Target, shikimate kinase from the Terrabacteria group: MQNIILTGFMGTGKTTVGRLLAEKLKLPFVDVDAAIEAREGTSINDIFAQKGEAYFRRLETEVLREILAQDGQVIAAGGGILLKEENREMLRRRGKLVCLTASPAVIFQRLQSKKDRPLLSASPSVMKERIEQLLAARESLYRQVAIQVNTDFKEPEEVAAAIAALINETGI

Starting design, an 83-residue minibinder: MPRSDLTPEERRLARILERAFRERGIDDFEDIPPEEREAIYELMARLAAAGRGSELWEVLMLVTGKPKDAQDLMRVLREAARE

Backbone model:
Amino acid sequence: MQNIILTGFMGTGKTTVGRLLAEKLKLPFVDVDAAIEAREGTSINDIFAQKGEAYFRRLETEVLREILAQDGQVIAAGGGILLKEENREMLRRRGKLVCLTASPAVIFQRLQSKKDRPLLSASPSVMKERIEQLLAARESLYRQVAIQVNTDFKEPEEVAAAIAALINETGI
Amino acid sequence: MPRSDLTPEERRLARILERAFRERGIDDFEDIPPEEREAIYELMARLAAAGRGSELWEVLMLVTGKPKDAQDLMRVLREAARE
Repeated sequence: MQNIILTGFMGTGKTTVGRLLAEKLKLPFVDVDAAIEAREGTSINDIFAQKGEAYFRRLETEVLREILAQDGQVIAAGGGILLKEENREMLRRRGKLVCLTASPAVIFQRLQSKKDRPLLSASPSVMKERIEQLLAARESLYRQVAIQVNTDFKEPEEVAAAIAALINETGI
Repeated sequence: MPRSDLTPEERRLARILERAFRERGIDDFEDIPPEEREAIYELMARLAAAGRGSELWEVLMLVTGKPKDAQDLMRVLREAARE
């Protein structure tokens, strides 16, 4: 059985959905960032602060390779995992890659953690526009992922169930 | 959760971030309306307190647009957390 790998932009719920999906499928759950912290003995915050992004991306690739040496896992990977072609090739060979998506407005709302703040405003915010620009810059990477699951206005349980159904239909 | 649900540590980090941004005169961020800026400080503080470094990095890059500024702010948060 191949691995099932969840990726996507921040605010799409990769970790929460991944845990629920792993429970549904009775598979182990692995979070790439947690594995990085365990290997380094320090937090992601400290790695970025002390060593910077280039070091983190090399470490991310090394840890990803170690995780993908096994099969039959549900893996949550950060949206930056797709920036390196080496990572993309490993993911394609070692599992079913699922990209969780959300609209910029929904991402912004989820990042604020203000449950009672309506998404009814049609007015753009500067932060929402910046999210749009970042997503547009990454669009070609995300579009290469064969399975995309939109998370707008869905509970994590609903998203996990939809992924489980898609995987069953494709004969994993 | 409403804004009032921030922990004391999260509130402290948000104030430290606000001061750090102001002191550095980060131009792209100063054009954001005050209410939106406050929500962004609170988000970064929550991510930092929760140890969600990859997401924190992405927000800092989104706000600053510069890896050096983003790393400098990660250092500010690291130093504050060691207090």

The site had two main faces. Binder helices 3 and 4 met a largely nonpolar patch around target M10, L111, M127 and L134, bordered by R130 and R138. Helices 4 and 5 met the target's helical stretch from N45 to E53. All structures and binding effects below were computed, not measured in a laboratory. Each variant was made from, and compared with, the best design so far, called the parent.

## Variant 1: E55->D

Incorporating E55->D was predicted to boost affinity. In helix 4, glutamate had only grazed target M10 and G11, whereas the shorter aspartate settled against M10, perhaps fitting better while keeping the charge. Elsewhere, binder D5 gained a salt bridge to target K114, and binder A39 left target Q112. The variant became the parent.

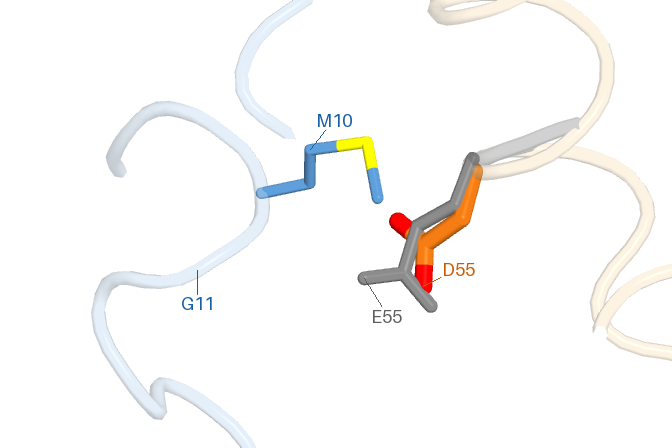
E55->D beside target M10 and G11, with the old side chain gray, the new one orange and target residues blue. These views use one predicted model apiece and draw its polar contacts as dashes; some don't hold up in repeat predictions, and the text doesn't count them.

## Variant 2: D5->I and L47->Q

Between the parent and the D5->I, L47->Q variant, the predictions favored neither. Isoleucine gave up the loop's salt bridge to target K114, and position 47 in helix 3 had no lasting target contact either way. The bridge seemed dispensable, and the parent stayed.

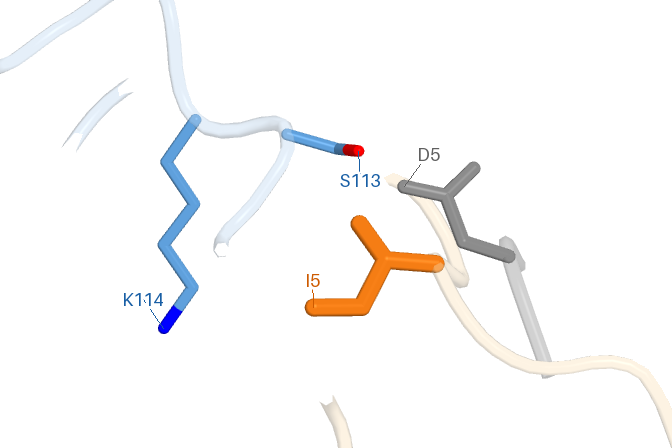
D5->I near target S113 and K114.

## Variant 3: F29->Y and V59->E

The F29->Y, V59->E variant was expected to bind far less tightly than the parent. No reliable pose emerged. Binder F29 in helix 2 had only brushed target R130, while V59 in helix 4 had rested on target M10. A charge against that nonpolar surface was a plausible cause, though the edits were not separated.

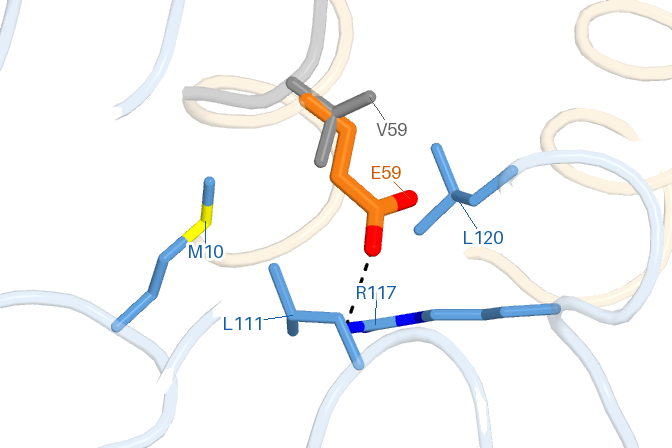
V59->E with target M10, L111, R117 and L120.

## Variant 4: L56->F and Q71->L

Once L56->F and Q71->L were made, the modelled interaction was severely undermined. The binder could not be placed with confidence. Its L56 in helix 4 had skimmed target N45, and its Q71 in helix 5 had hydrogen-bonded to the backbone of target A49. Leucine cannot make that side-chain bond, but the bulkier phenylalanine may also have mattered.

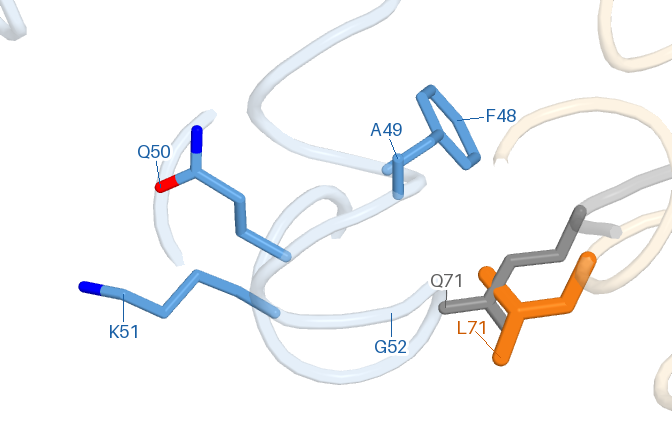
Q71->L beside target F48 through G52.

## Variant 5: E58->F

The predicted outcome for E58->F was a large loss. Phenylalanine in helix 4 reached target F9, M10, L134 and R138, but gave up glutamate's salt bridge to R138. Binder D28 also lost its backbone hydrogen bond to target R130. The added nonpolar contact apparently could not replace the charge pair.

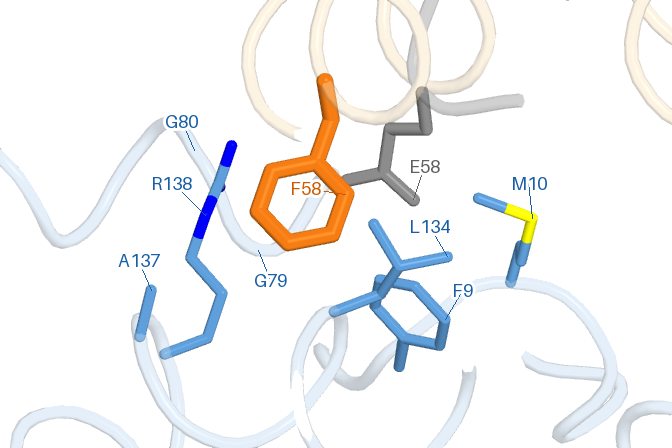
E58->F among target F9, M10, L134 and R138.

## Variant 6: G53->Y

Incorporating G53->Y was predicted to reduce affinity sharply, and left no dependable pose. Glycine in helix 4 had made a backbone hydrogen bond to target N45. So close an approach probably left no room for a ring.

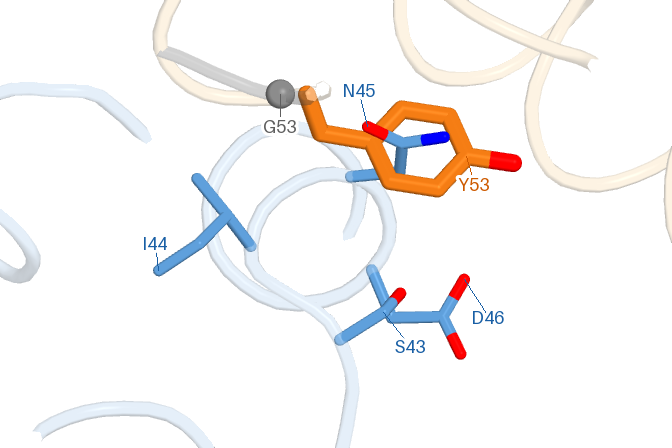
G53->Y, laid onto the parent's pose, beside target I44, N45 and D46.

## Variant 7: A48->Y and V59->F

Of the parent and the A48->Y, V59->F variant, the better predicted binder was the variant. Tyrosine in helix 3 kept the backbone hydrogen bond to target N45 and added side-chain contact with it. Phenylalanine kept valine's contact with target M10 and extended to M127.

Either ring may have filled spare room, outweighing lost contacts such as binder D5 with target K114 and binder L62 with target M127. Both edits were carried forward.

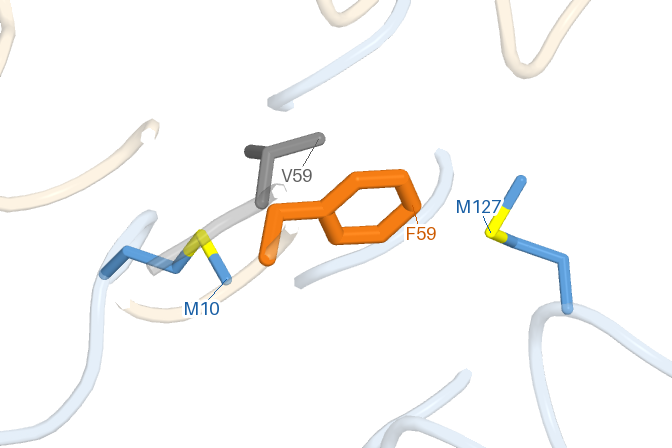
V59->F with target M10 and M127.

## Variant 8: M74->D

The M74->D variant was expected to bind much more weakly than the parent, and had no credible pose. Methionine in helix 5 had lain across target N45, F48 and A49. Short, charged aspartate was presumably unable to cover this surface and costly to bury.

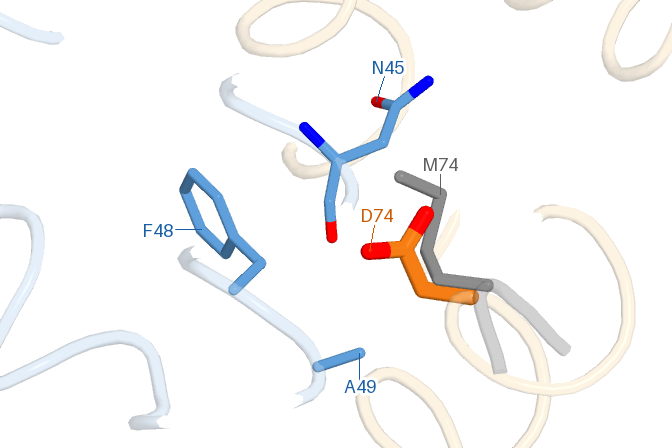
M74->D near target N45, F48 and A49.

## Variant 9: F29->L and G53->A

With F29->L and G53->A, the computed interaction was greatly weakened. Position 29 still only brushed target R130. Alanine kept the backbone bond to target N45 and touched I44, N45 and F48, but binder S54 lost its hydrogen bond to target D33, and binder M74 left N45. Even a methyl group may have crowded this spot, although F29->L could have contributed.

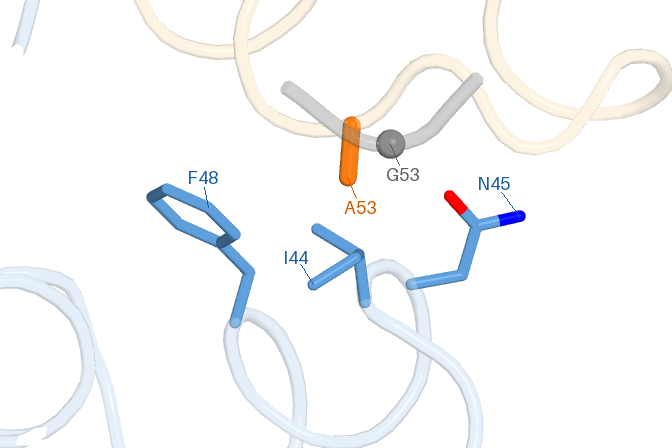
G53->A against target I44, N45 and F48.

## Variant 10: D55->I and R78->D

For D55->I with R78->D, the predicted outcome was a large loss. Isoleucine still met target M10, but without a charge. In helix 5, arginine's salt bridge to target D46 gave way to like charges side by side, and the pose shifted despite a hydrogen bond to target Q50. Repulsion was a reasonable suspect, though neither edit was tested alone.

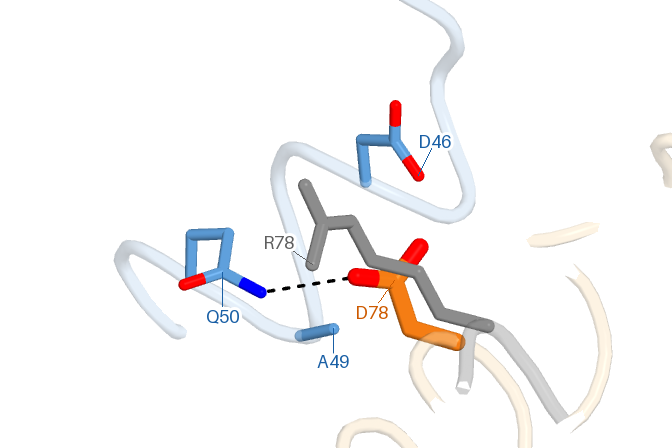
R78->D with target D46, A49 and Q50.

## Variant 11: L43->I

Incorporating L43->I was predicted to raise affinity. Leucine in helix 3 had met only target L111, while isoleucine also reached F108 and Q112, suggesting that its earlier branch suited this surface. Binder F59 now touched L111 too, binder D55 formed a salt bridge with target K14, and binder D28 regained its backbone bond to target R130. This variant became the parent.

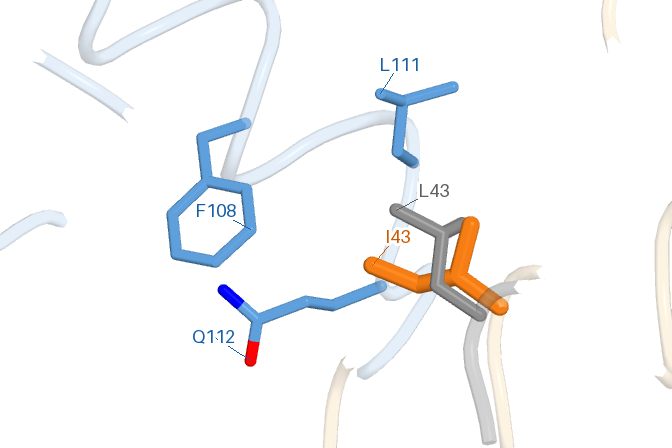
L43->I against target F108, L111 and Q112.

## Variant 12: W57->N

Of the parent and the W57->N variant, neither was the better predicted binder. Asparagine in helix 4 kept tryptophan's contact with target F48 and its hydrogen bond to target E53, while covering less of E53. The large ring appeared unnecessary, but the parent was retained.

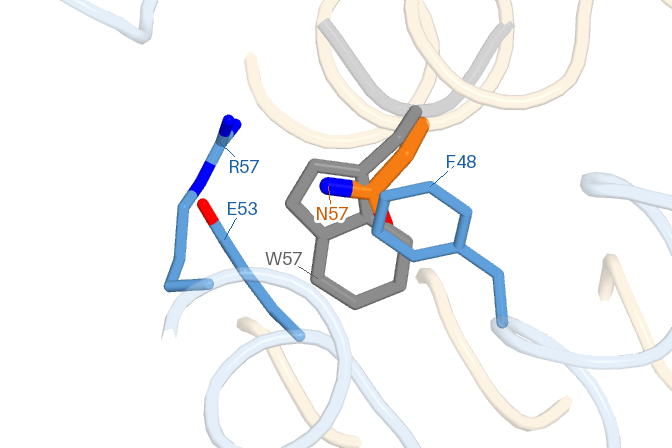
W57->N with target F48, E53 and R57.

## Variant 13: E42->P and R78->G

The E42->P, R78->G variant was expected to bind about as well as the parent. Binder E42 in helix 3 had only grazed target K114, and neither new residue held a target contact. Losing the bridge to target D46 was thus tolerated, hinting that variant 10 had suffered from repulsion or from D55->I. The parent stayed.

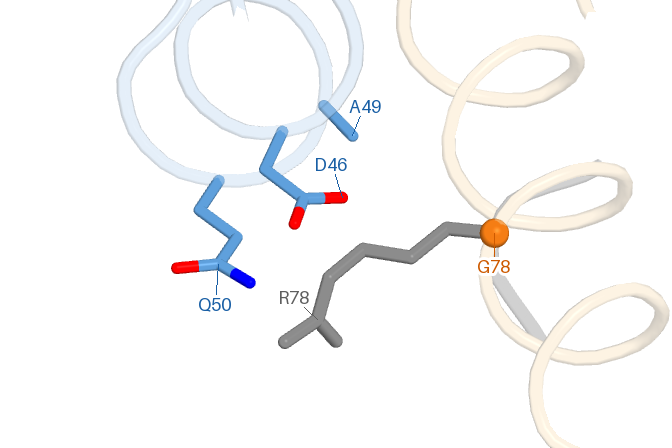
R78->G near target D46, A49 and Q50.

## Variant 14: L62->Q

Once L62->Q was made, the modelled interaction was undermined. Leucine in helix 4 had nestled among target F9, M127, R130, I131 and L134, with a backbone bond to R130. Glutamine kept only L134 and hydrogen-bonded to target Q133, apparently a poor exchange for filling a nonpolar pocket.

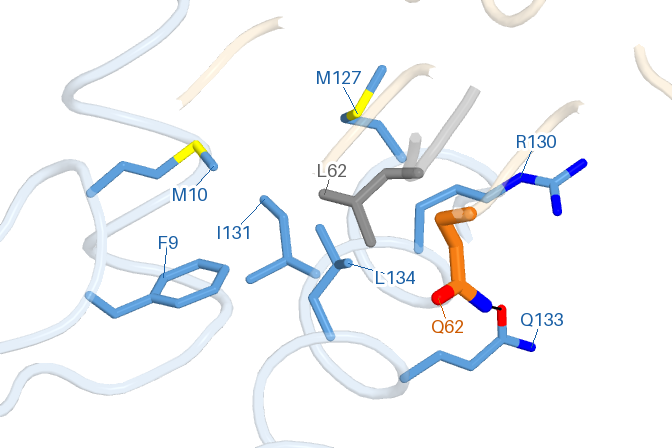
L62->Q among target F9, M127, R130, I131, Q133 and L134.

## Variant 15: W57->E

The computed outcome for W57->E was a heavy loss. Glutamate kept contact with target F48 and formed a salt bridge with target R57, but sat close to the like charge of target E53. The pose shifted, and binder G53 lost its bond to target N45. Since neutral asparagine had been tolerated, charge was a likelier cause than size.

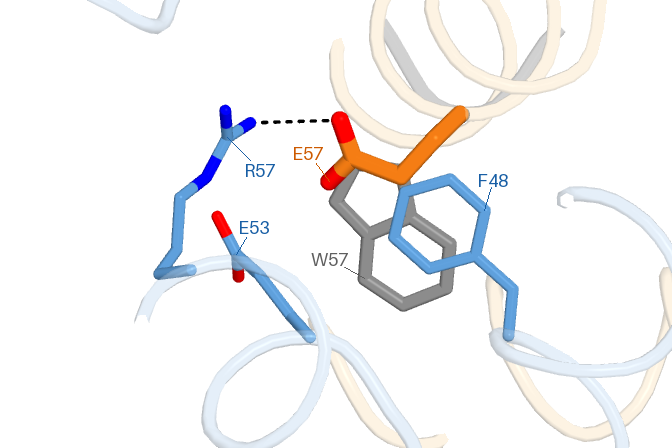
W57->E with target F48, E53 and R57.

## Variant 16: F59->H

Incorporating F59->H was predicted to lower affinity greatly. Phenylalanine had spanned target M10, L111 and M127, whereas histidine met only M10. Binder L62 also left M127. Valine had served here earlier, so histidine's polarity probably mattered beyond its shorter reach.

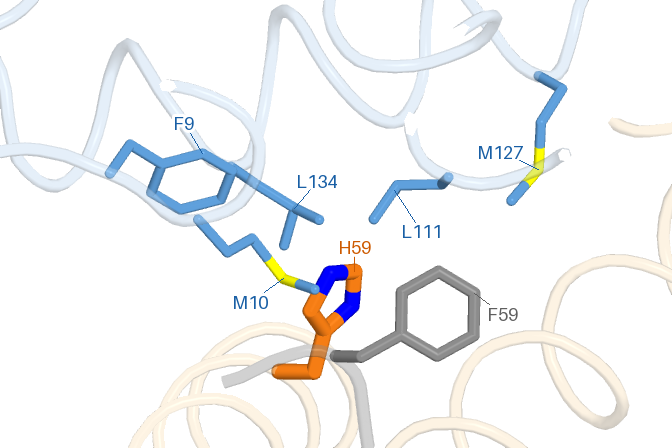
F59->H near target M10, L111 and M127.

## Variant 17: E58->Y

Of the parent and the E58->Y variant, the parent was the better predicted binder. Tyrosine lay against target M10 and R138, replacing the salt bridge to R138 with a hydrogen bond. That bond may explain a milder loss than with phenylalanine, although the two had different parents.

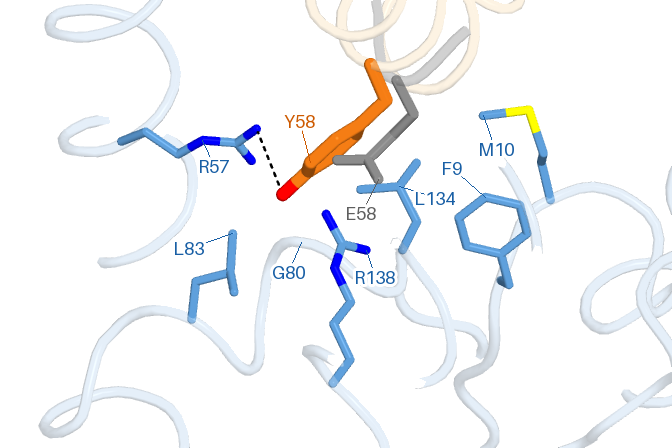
E58->Y with target F9, M10, L134 and R138.

## Variant 18: E36->L and W57->H

The E36->L, W57->H variant was expected to bind far less tightly than the parent. In helix 3, glutamate had hydrogen-bonded to target S125 and the backbone of V126 and M127. Leucine traded those bonds for nonpolar contact with target F108, L119 and M127. Histidine preserved tryptophan's contacts with target F48 and E53, so suspicion fell on E36->L, though it was not isolated.

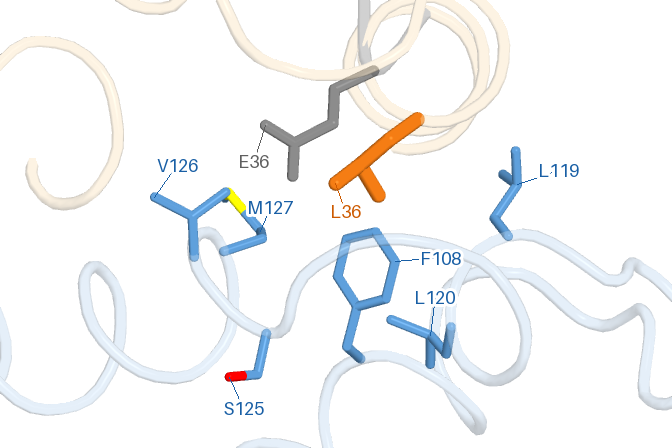
E36->L near target F108, L119, S125, V126 and M127.

## The final design and what the target wanted

Variant 11 was the best overall, carrying L43->I, A48->Y, E55->D and V59->F. It was predicted to bind far better than the starting design, with a confidently modelled interface.

Final sequence: MPRSDLTPEERRLARILERAFRERGIDDFEDIPPEEREAIYEIMARLYAAGRGSDLWEFLMLVTGKPKDAQDLMRVLREAARE

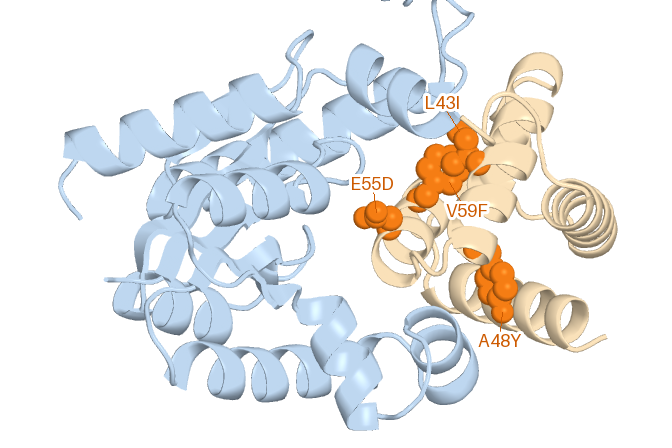
The final complex, with the target pale blue, the binder pale orange and side chains that differ from the start as orange spheres.

The predictions favored nonpolar side chains at the heart of the interface. Binder I43, F59 and L62 covered the patch around target M10, F108, L111, M127 and L134, while binder M74 lay against target F48 and A49. Polar or charged replacements at 59, 62 and 74 fared poorly.

Around these, the predictions favored matched polar groups: binder E58 opposite target R138, and the short acid D55 by target M10 and K14. Evidence from paired edits also supported keeping binder E36 and Q71, which hydrogen-bonded to the target backbone, and carrying Y48 alongside F59. Beside target N45, binder position 53 did best as glycine.

Binder position 57 accepted tryptophan or asparagine, both neutral hydrogen-bond donors, and the salt bridges from positions 5 and 78 appeared optional. The changes to avoid were bulk at 53, aromatic rings in place of E58, and negative charge facing target E53 or, less certainly, target D46.